The target is head decoration protein.

Target sequence: MANVFGTGLEVLHNLDYDAISITVDASTAGTVTENGRKILKAGTILKGVDGSIFNDRDQLATQTTGASGDVDGILLSDIDLTDGNATAALVYRGTVRADRLPAGNAPANVQTKLKHIQFVNGI

Starting nanobody binder, numbered sequentially along the chain: QVQLQESGGGLVQAGGSLRLSCTTSGFTLSTGAISWFRQAPGEEREFVGAILVVTEVPDYADSVKGRFTISRDNAKNTFYLQMNSLKTEDTAVYYCAKDKDGDNNVDEEDLYYWGQGTQVTVSS

Structure prediction before any mutation:
């Protein structure tokens, strides 16, 4: 059986979520090379380059460790940044499978900043 | 028991370089990030940079970007802060920290395991 569940939705526990459209900065850290393409993986923790994306949605979004400043949400789906900035969905409310995040578990400092996301493990 | 120990601090002239070490024990380094913070007398603790443990993707404060580099020696469970082009405003006690695993009841004041700190003094 092919991939039945949609790509990028593997980090969500269910389809009850809210997201906004944002533009990801192609210069973001945290990309990987897949089939010669520069990919930012679903589940990457995002912030705005100049502060919270919710204060200025037109700014670019970038990967963050969550150790400093705002944390705005979680990348819903893999995006291809090979040819420059790309639009993407930033999840800011929902139920997220912390054990499925590509950079590791969502640590406490990230979870306390993402107040509208419930993090779950092993379900 | 979770432990972090910084070392490598000291006195250095402006423009010089110094490498700090953070040796970790008592937990499995399989998630989250190791962070560096600093605190000058009379000031709040300030973020310097972090590195994701699994992917080794770093993050830096604007004030140190291009001058400081964080790296890991997996064989030694040790993280490094390489500080180049040091300035007098870099004078501080430097701390390494490991983020705690998330759960639903974490107190905002209790997000990290902290080392004891190492003094860096940059003379003009």
């Amino acid at each position: 059986m092919a991939n039945v569940f949609g790509t990028g939705l593997e980090v969500l526990h269910n389809l009850d979520y809210d997201a906004i459209s944002i533009t990801v900065d192609a210069s973001t850290a945290g990309t990987v090379t897949e089939n010669g393409r520069k990919i930012l993986k679903a589940g990457t923790i995002l912030k705005g380059v100049d502060g919270s994306i919710f204060n200025d949605r037109d700014q670019l979004a970038t990967q963050t460790t969550g150790a400093s400043g705002d944390v705005d949400g979680i990348l819903l789906s893999d995006i291809d940044l090979t040819d420059g900035n790309a639009t993407a969905a930033l999840v800011y409310r929902g139920t997220v499978r912390a054990d499925r995040l590509p950079a590791g578990n969502a640590p406490a400092n990230v979870q306390t900043k993402l107040k509208h996301i419930q993090f779950v493990n092993g379900i | 028991q979770v432990q972090l120990q910084e070392s490598g601090g000291g006195l250095v002239q402006a423009g010089g370089s110094l490498r700090l070490s953070c040796t970790t024990s008592g937990f499995t380094l399989s998630t989250g990030a190791i962070s560096w913070f600093r605190q000058a007398p009379g000031e709040e603790r300030e973020f310097v940079g972090a590195i994701l443990v699994v992917t080794e993707v770093p993050d830096y404060a604007d004030s140190v970007k291009g001058r400081f580099t964080i790296s890991r020696d997996n064989a030694k469970n040790t993280f490094y802060l390489q500080m180049n082009s040091l300035k007098t405003e870099d004078t501080a006690v430097y701390y390494c920290a490991k983020d705690k695993d998330g759960d639903n009841n974490v107190d905002e004041e209790d997000l990290y395991y902290w080392g004891q700190g190492t003094q860096v003094t940059v003379s003009s």

All structures and binding outcomes here are computed predictions, not laboratory measurements.

## Step 1: position 52

Q: What does L to D at position 52 do in the binder's CDR2?

A: It ranks worse. L52 rests against target T65 and A103, while aspartate hardly reaches them. This patch probably prefers a nonpolar side chain.

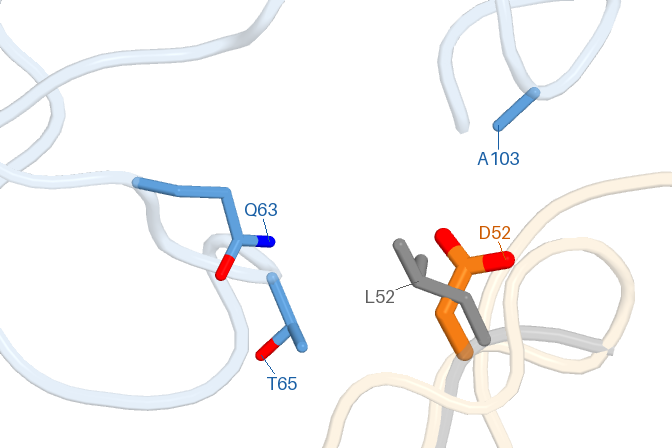
Position 52, with old leucine gray, new aspartate orange and target Q63, T65 and A103 blue. The close-ups each come from a single predicted structure, whose polar contacts are dashed; the text follows the consensus of the predictions, so the two can differ.

## Step 2: position 50

Q: How does A to S at position 50, in CDR2, fare?

A: Computed binding holds about level, and alanine stays. Serine keeps the packing against target T65 and adds a hydrogen bond, but binder D59 loses its bond to T65, perhaps cancelling the gain.

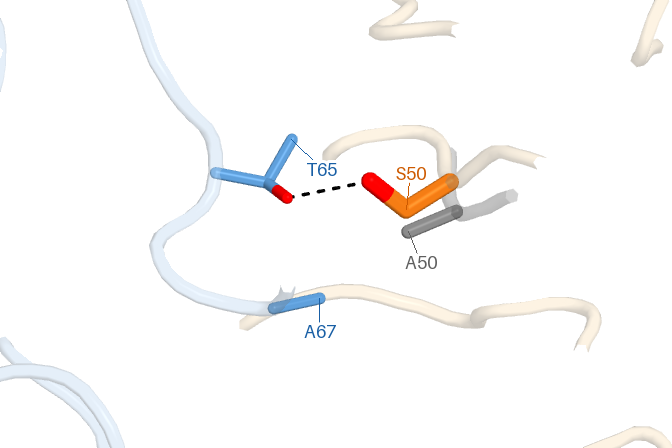
A to S at position 50, beside target T65 and A67.

## Step 3: positions 101 and 111

Q: What follows D to G at position 101 and L to A at 111, both in CDR3?

A: The design ranks far worse, with no reliable placement. D101 only grazes target A108, whereas L111 packs against A108 and N109. Lost packing or a looser loop could be responsible.

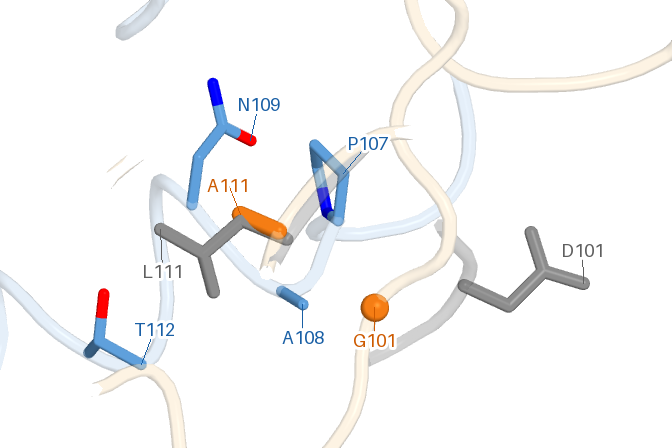
Replacements G101 and A111, overlaid on the earlier pose near target A108 and N109.

## Step 4: CDR1 and CDR3

Q: What about S to D at position 35, N to R at 104, V to F at 106 and Y to I at 112?

A: Computed binding drops sharply, leaving the pose uncertain. Beforehand, S35 skims target A67, V106 meets target A108, and N104 and Y112 hydrogen-bond to target Q118 and N109 respectively. No single replacement can be blamed.

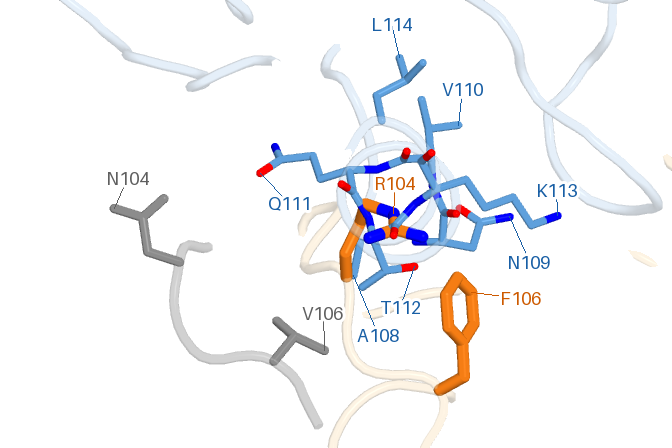
Replacements R104 and F106, overlaid on the earlier pose near target A108 through L114.

## Step 5: positions 101 and 102

Q: How does CDR3 take D to N at position 101 and G to N at 102?

A: The modelled interaction gets weaker, with no dependable pose. The original residues only brush the target around A108, so contacts do not explain the decline.

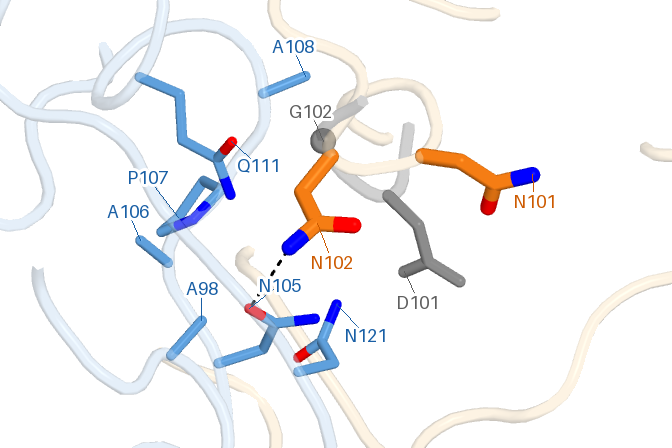
Replacements N101 and N102, near target A106, P107 and A108.

## Step 6: positions 57 and 58

Q: What comes of V to A at position 57 and P to A at 58, in CDR2?

A: The pair ranks better and becomes the running best. Position 57 keeps target A29 but loses G30, while 58 still grazes A29 and now also target Q63. Binder N104 loses its bond to target Q118. These contacts do not explain the gain; removing proline may let the backbone settle.

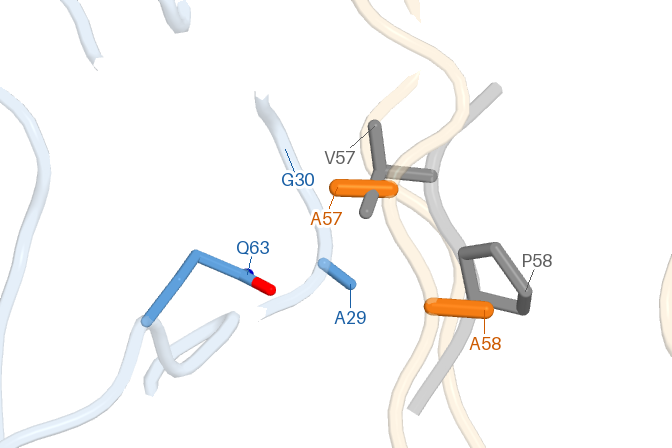
Replacements A57 and A58, beside target A29, G30 and Q63.

## Step 7: valine at 112

Q: What does Y to V at position 112 do in CDR3?

A: The variant is predicted to bind far more weakly and cannot be placed reliably. Y112 hydrogen-bonds to target N109 and the A67 backbone, a bridge that probably needs tyrosine's reach and hydroxyl.

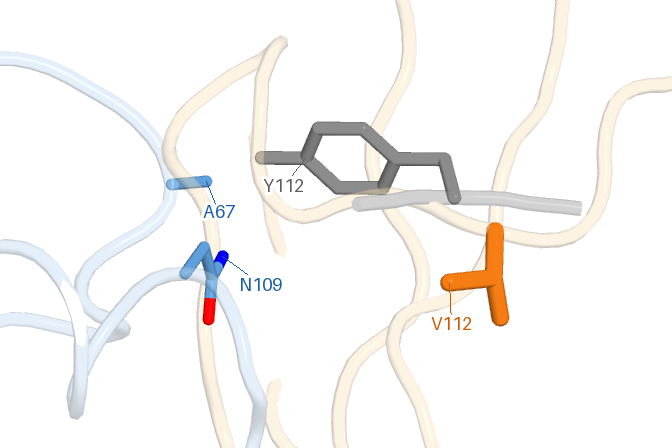
Replacement V112, overlaid on the earlier pose near target A67 and N109.

## Step 8: aspartate at 112

Q: And Y to D at position 112?

A: It ranks far worse. Aspartate keeps neither of tyrosine's bonds, suggesting that polarity without reach is insufficient. The pose shifts, costing CDR1 its contacts with target A103 through N105 and bringing binder K65 near the like-charged target K47.

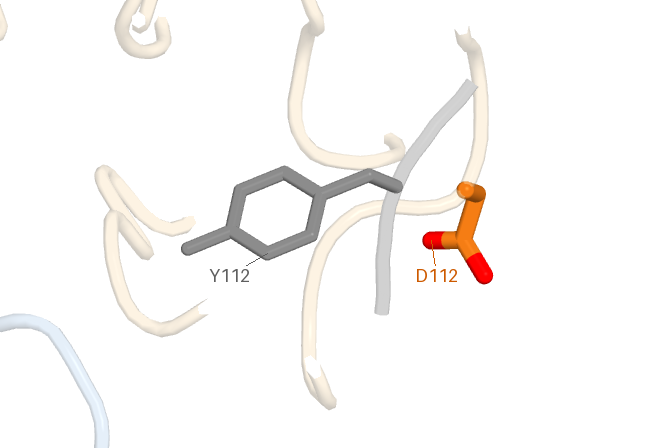
Y to D at position 112, with the old binder overlaid on the new pose.

## Step 9: positions 55 and 59

Q: How does CDR2 take T to Y at position 55 and D to Y at 59?

A: Computed binding falls steeply, and no clear pose emerges. T55 sits against target P102, and D59 hydrogen-bonds to target T64 and T65. Bulky rings may crowd either site.

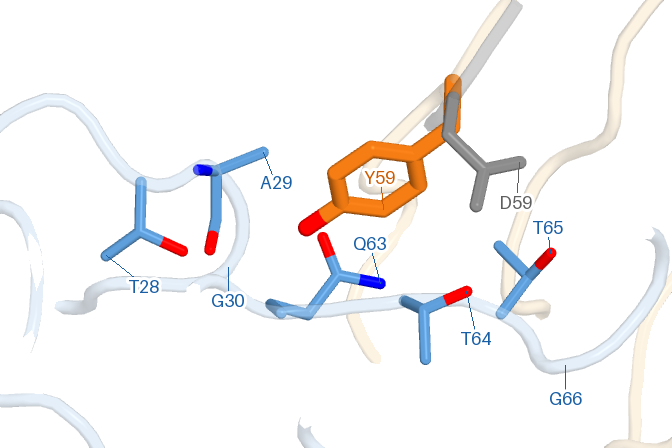
Replacement Y59, overlaid on the earlier pose near target T64 and T65.

## Step 10: position 111

Q: What follows L to R at position 111, in CDR3?

A: The design ranks worse. Arginine retains leucine's contacts with target A108 and N109 and adds a hydrogen bond to target T112, but binder G102 loses its backbone bond to target A106. That loss, or partly burying a charge, may outweigh the addition.

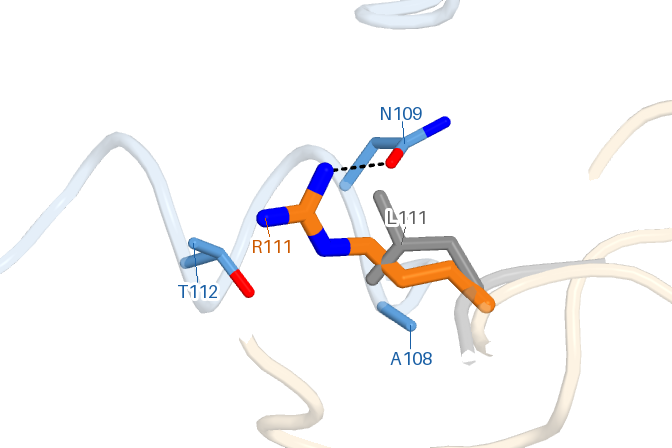
L to R at position 111, beside target A108, N109 and T112.

## Step 11: arginines across the loops

Q: What about T to R at position 31, L to R at 52, E to R at 108 and L to R at 111?

A: The modelled interaction gets much weaker, without a trustworthy pose. Binder E108 forms a salt bridge with target K115, which arginine would probably repel. The other replacements may disturb packing on target N105, T65 and N109.

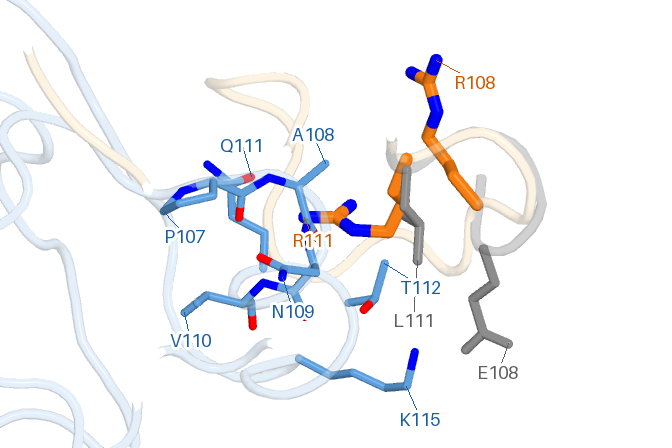
Replacements R108 and R111, overlaid on the earlier pose near target N109, T112 and K115.

## Step 12: positions 33 and 54

Q: How do A to T at position 33 (CDR1) and V to L at 54 (CDR2) fare?

A: They rank far worse, and placement is uncertain. A33 lightly touches target T65, as V54 does target P102 and A103. Such faint contacts leave the drop unexplained.

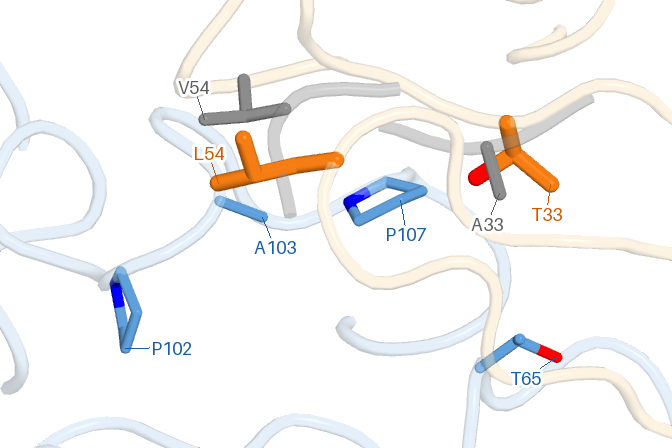
Replacements T33 and L54, near target T65, P102 and A103.

## Step 13: positions 32, 52, 102 and 105

Q: What follows G to Y at position 32, L to I at 52, G to L at 102 and N to D at 105?

A: Computed binding goes up, giving a new running best. In CDR1, Y32 trades glycine's backbone bond with target A103 for a bond to the target T65 backbone, and lies against T65, A103, N105, P107 and V110. I52 keeps target T65 and adds A103. In CDR3, L102 exchanges a backbone bond with target A106 for packing on A108 and Q111. Binder position 105 still lacks steady contact. Broader packing plausibly explains the gain, though no replacement is isolated.

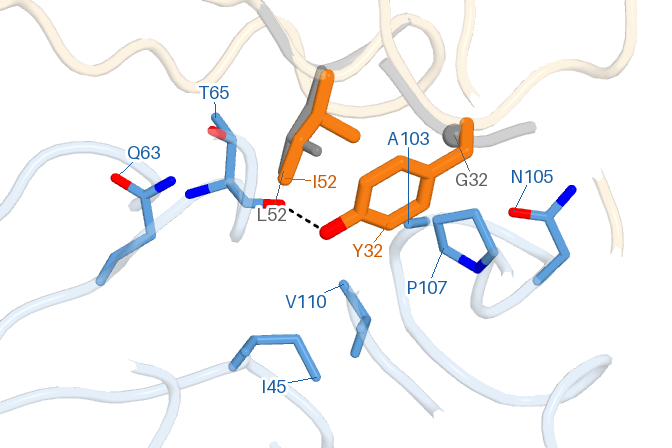
Replacements Y32 and I52, near target T65, A103, P107 and V110.

## Step 14: positions 31, 57, 102 and 111

Q: What comes of T to N at position 31, A to V at 57, L to G at 102 and L to Y at 111?

A: The variant is predicted to bind far more weakly, with its pose unresolved. T31 merely skims target N105, but A57, L102 and L111 rest on target Q63, A108 and N109 respectively. Disturbing any of these could contribute.

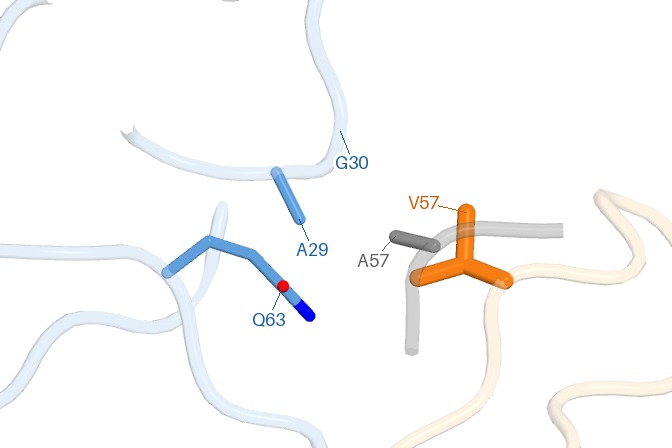
A to V at position 57, beside target A29, G30 and Q63.

## Step 15: position 54

Q: What does V to K at position 54 do in CDR2?

A: It ranks better and is carried forward. Lysine meets target A103 as valine does, while binder A57 loses its packing on target Q63. The contacts offer no clear reason for the gain.

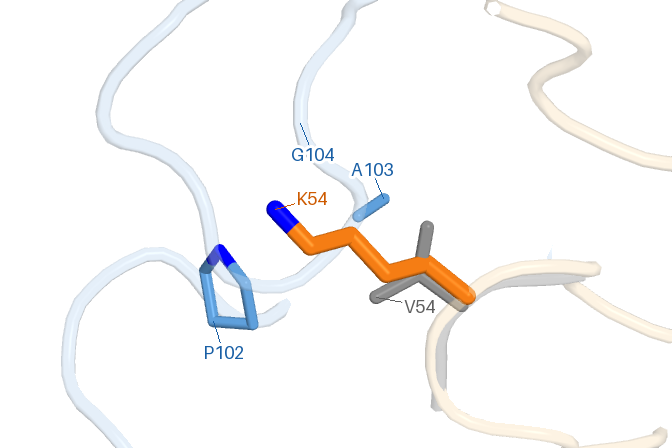
V to K at position 54, beside target P102, A103 and G104.

## Step 16: CDR2 and CDR3

Q: What about V to A at position 53, E to G at 56, D to G at 101 and Y to D at 112?

A: Computed binding goes down. Positions 53, 56 and 101 have little or no contact either way. The bonds from Y112 to target A67 and N109 vanish, as does binder K100's backbone bond to target A108. Step 8 makes position 112 the likeliest cause.

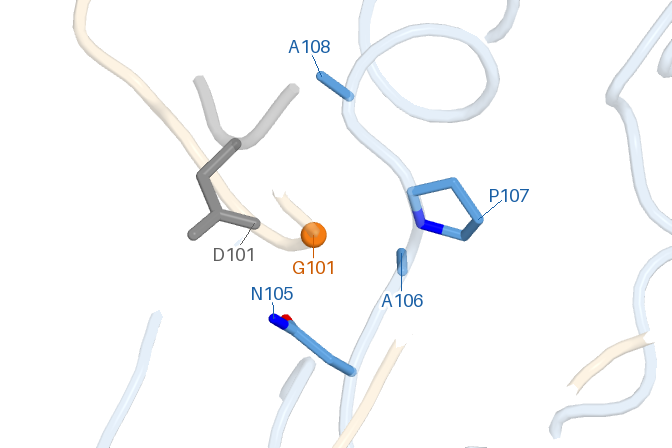
D to G at position 101, near target N105 through A108.

## Step 17: positions 31 and 101

Q: How do T to H at position 31 and D to G at 101 fare?

A: They rank worse. H31 gains contact with target G104, and position 101 still only brushes the target. Binder D99 gains a bond to target A108, but Y32 loses its hold on target T65 and A103, probably the greater cost.

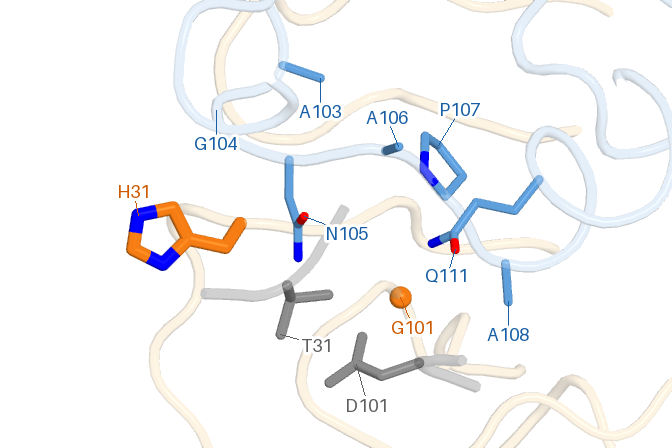
Replacements H31 and G101, near target G104, P107 and A108.

## What this target wants

The overall best comes from step 15 and carries Y32, I52, K54, A57, A58, L102 and D105. It ranks far better than the start, with a moderately confident predicted interface.

Final sequence: QVQLQESGGGLVQAGGSLRLSCTTSGFTLSTYAISWFRQAPGEEREFVGAIIVKTEAADYADSVKGRFTISRDNAKNTFYLQMNSLKTEDTAVYYCAKDKDLDNDVDEEDLYYWGQGTQVTVSS

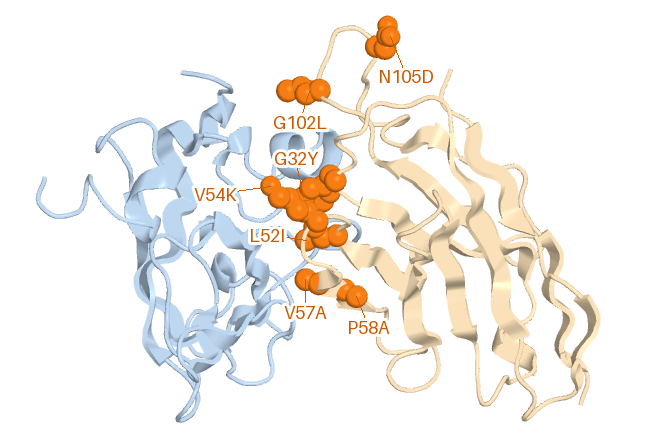
The final complex, with target pale blue, binder pale orange and changed side chains as orange spheres.

The predictions favor tyrosine at binder position 112, bridging target A67 and N109, and a nonpolar side chain at 52 against target T65 and A103. They prefer leucine to arginine at 111 and lysine to valine at 54. Grouped replacements give less direct support to an aromatic ring at 32, leucine at 102, alanines at 57 and 58, and a hydrogen-bonding aspartate at 59. Binder F47, A50, T55, D99 and V106 add packing, and K100 a backbone bond.

The predictions disfavor shortening Y112, putting charge at 52, and gaining new contacts at the expense of those made by Y32. Every design that replaces binder D101 also ranks worse, although that position is never changed alone.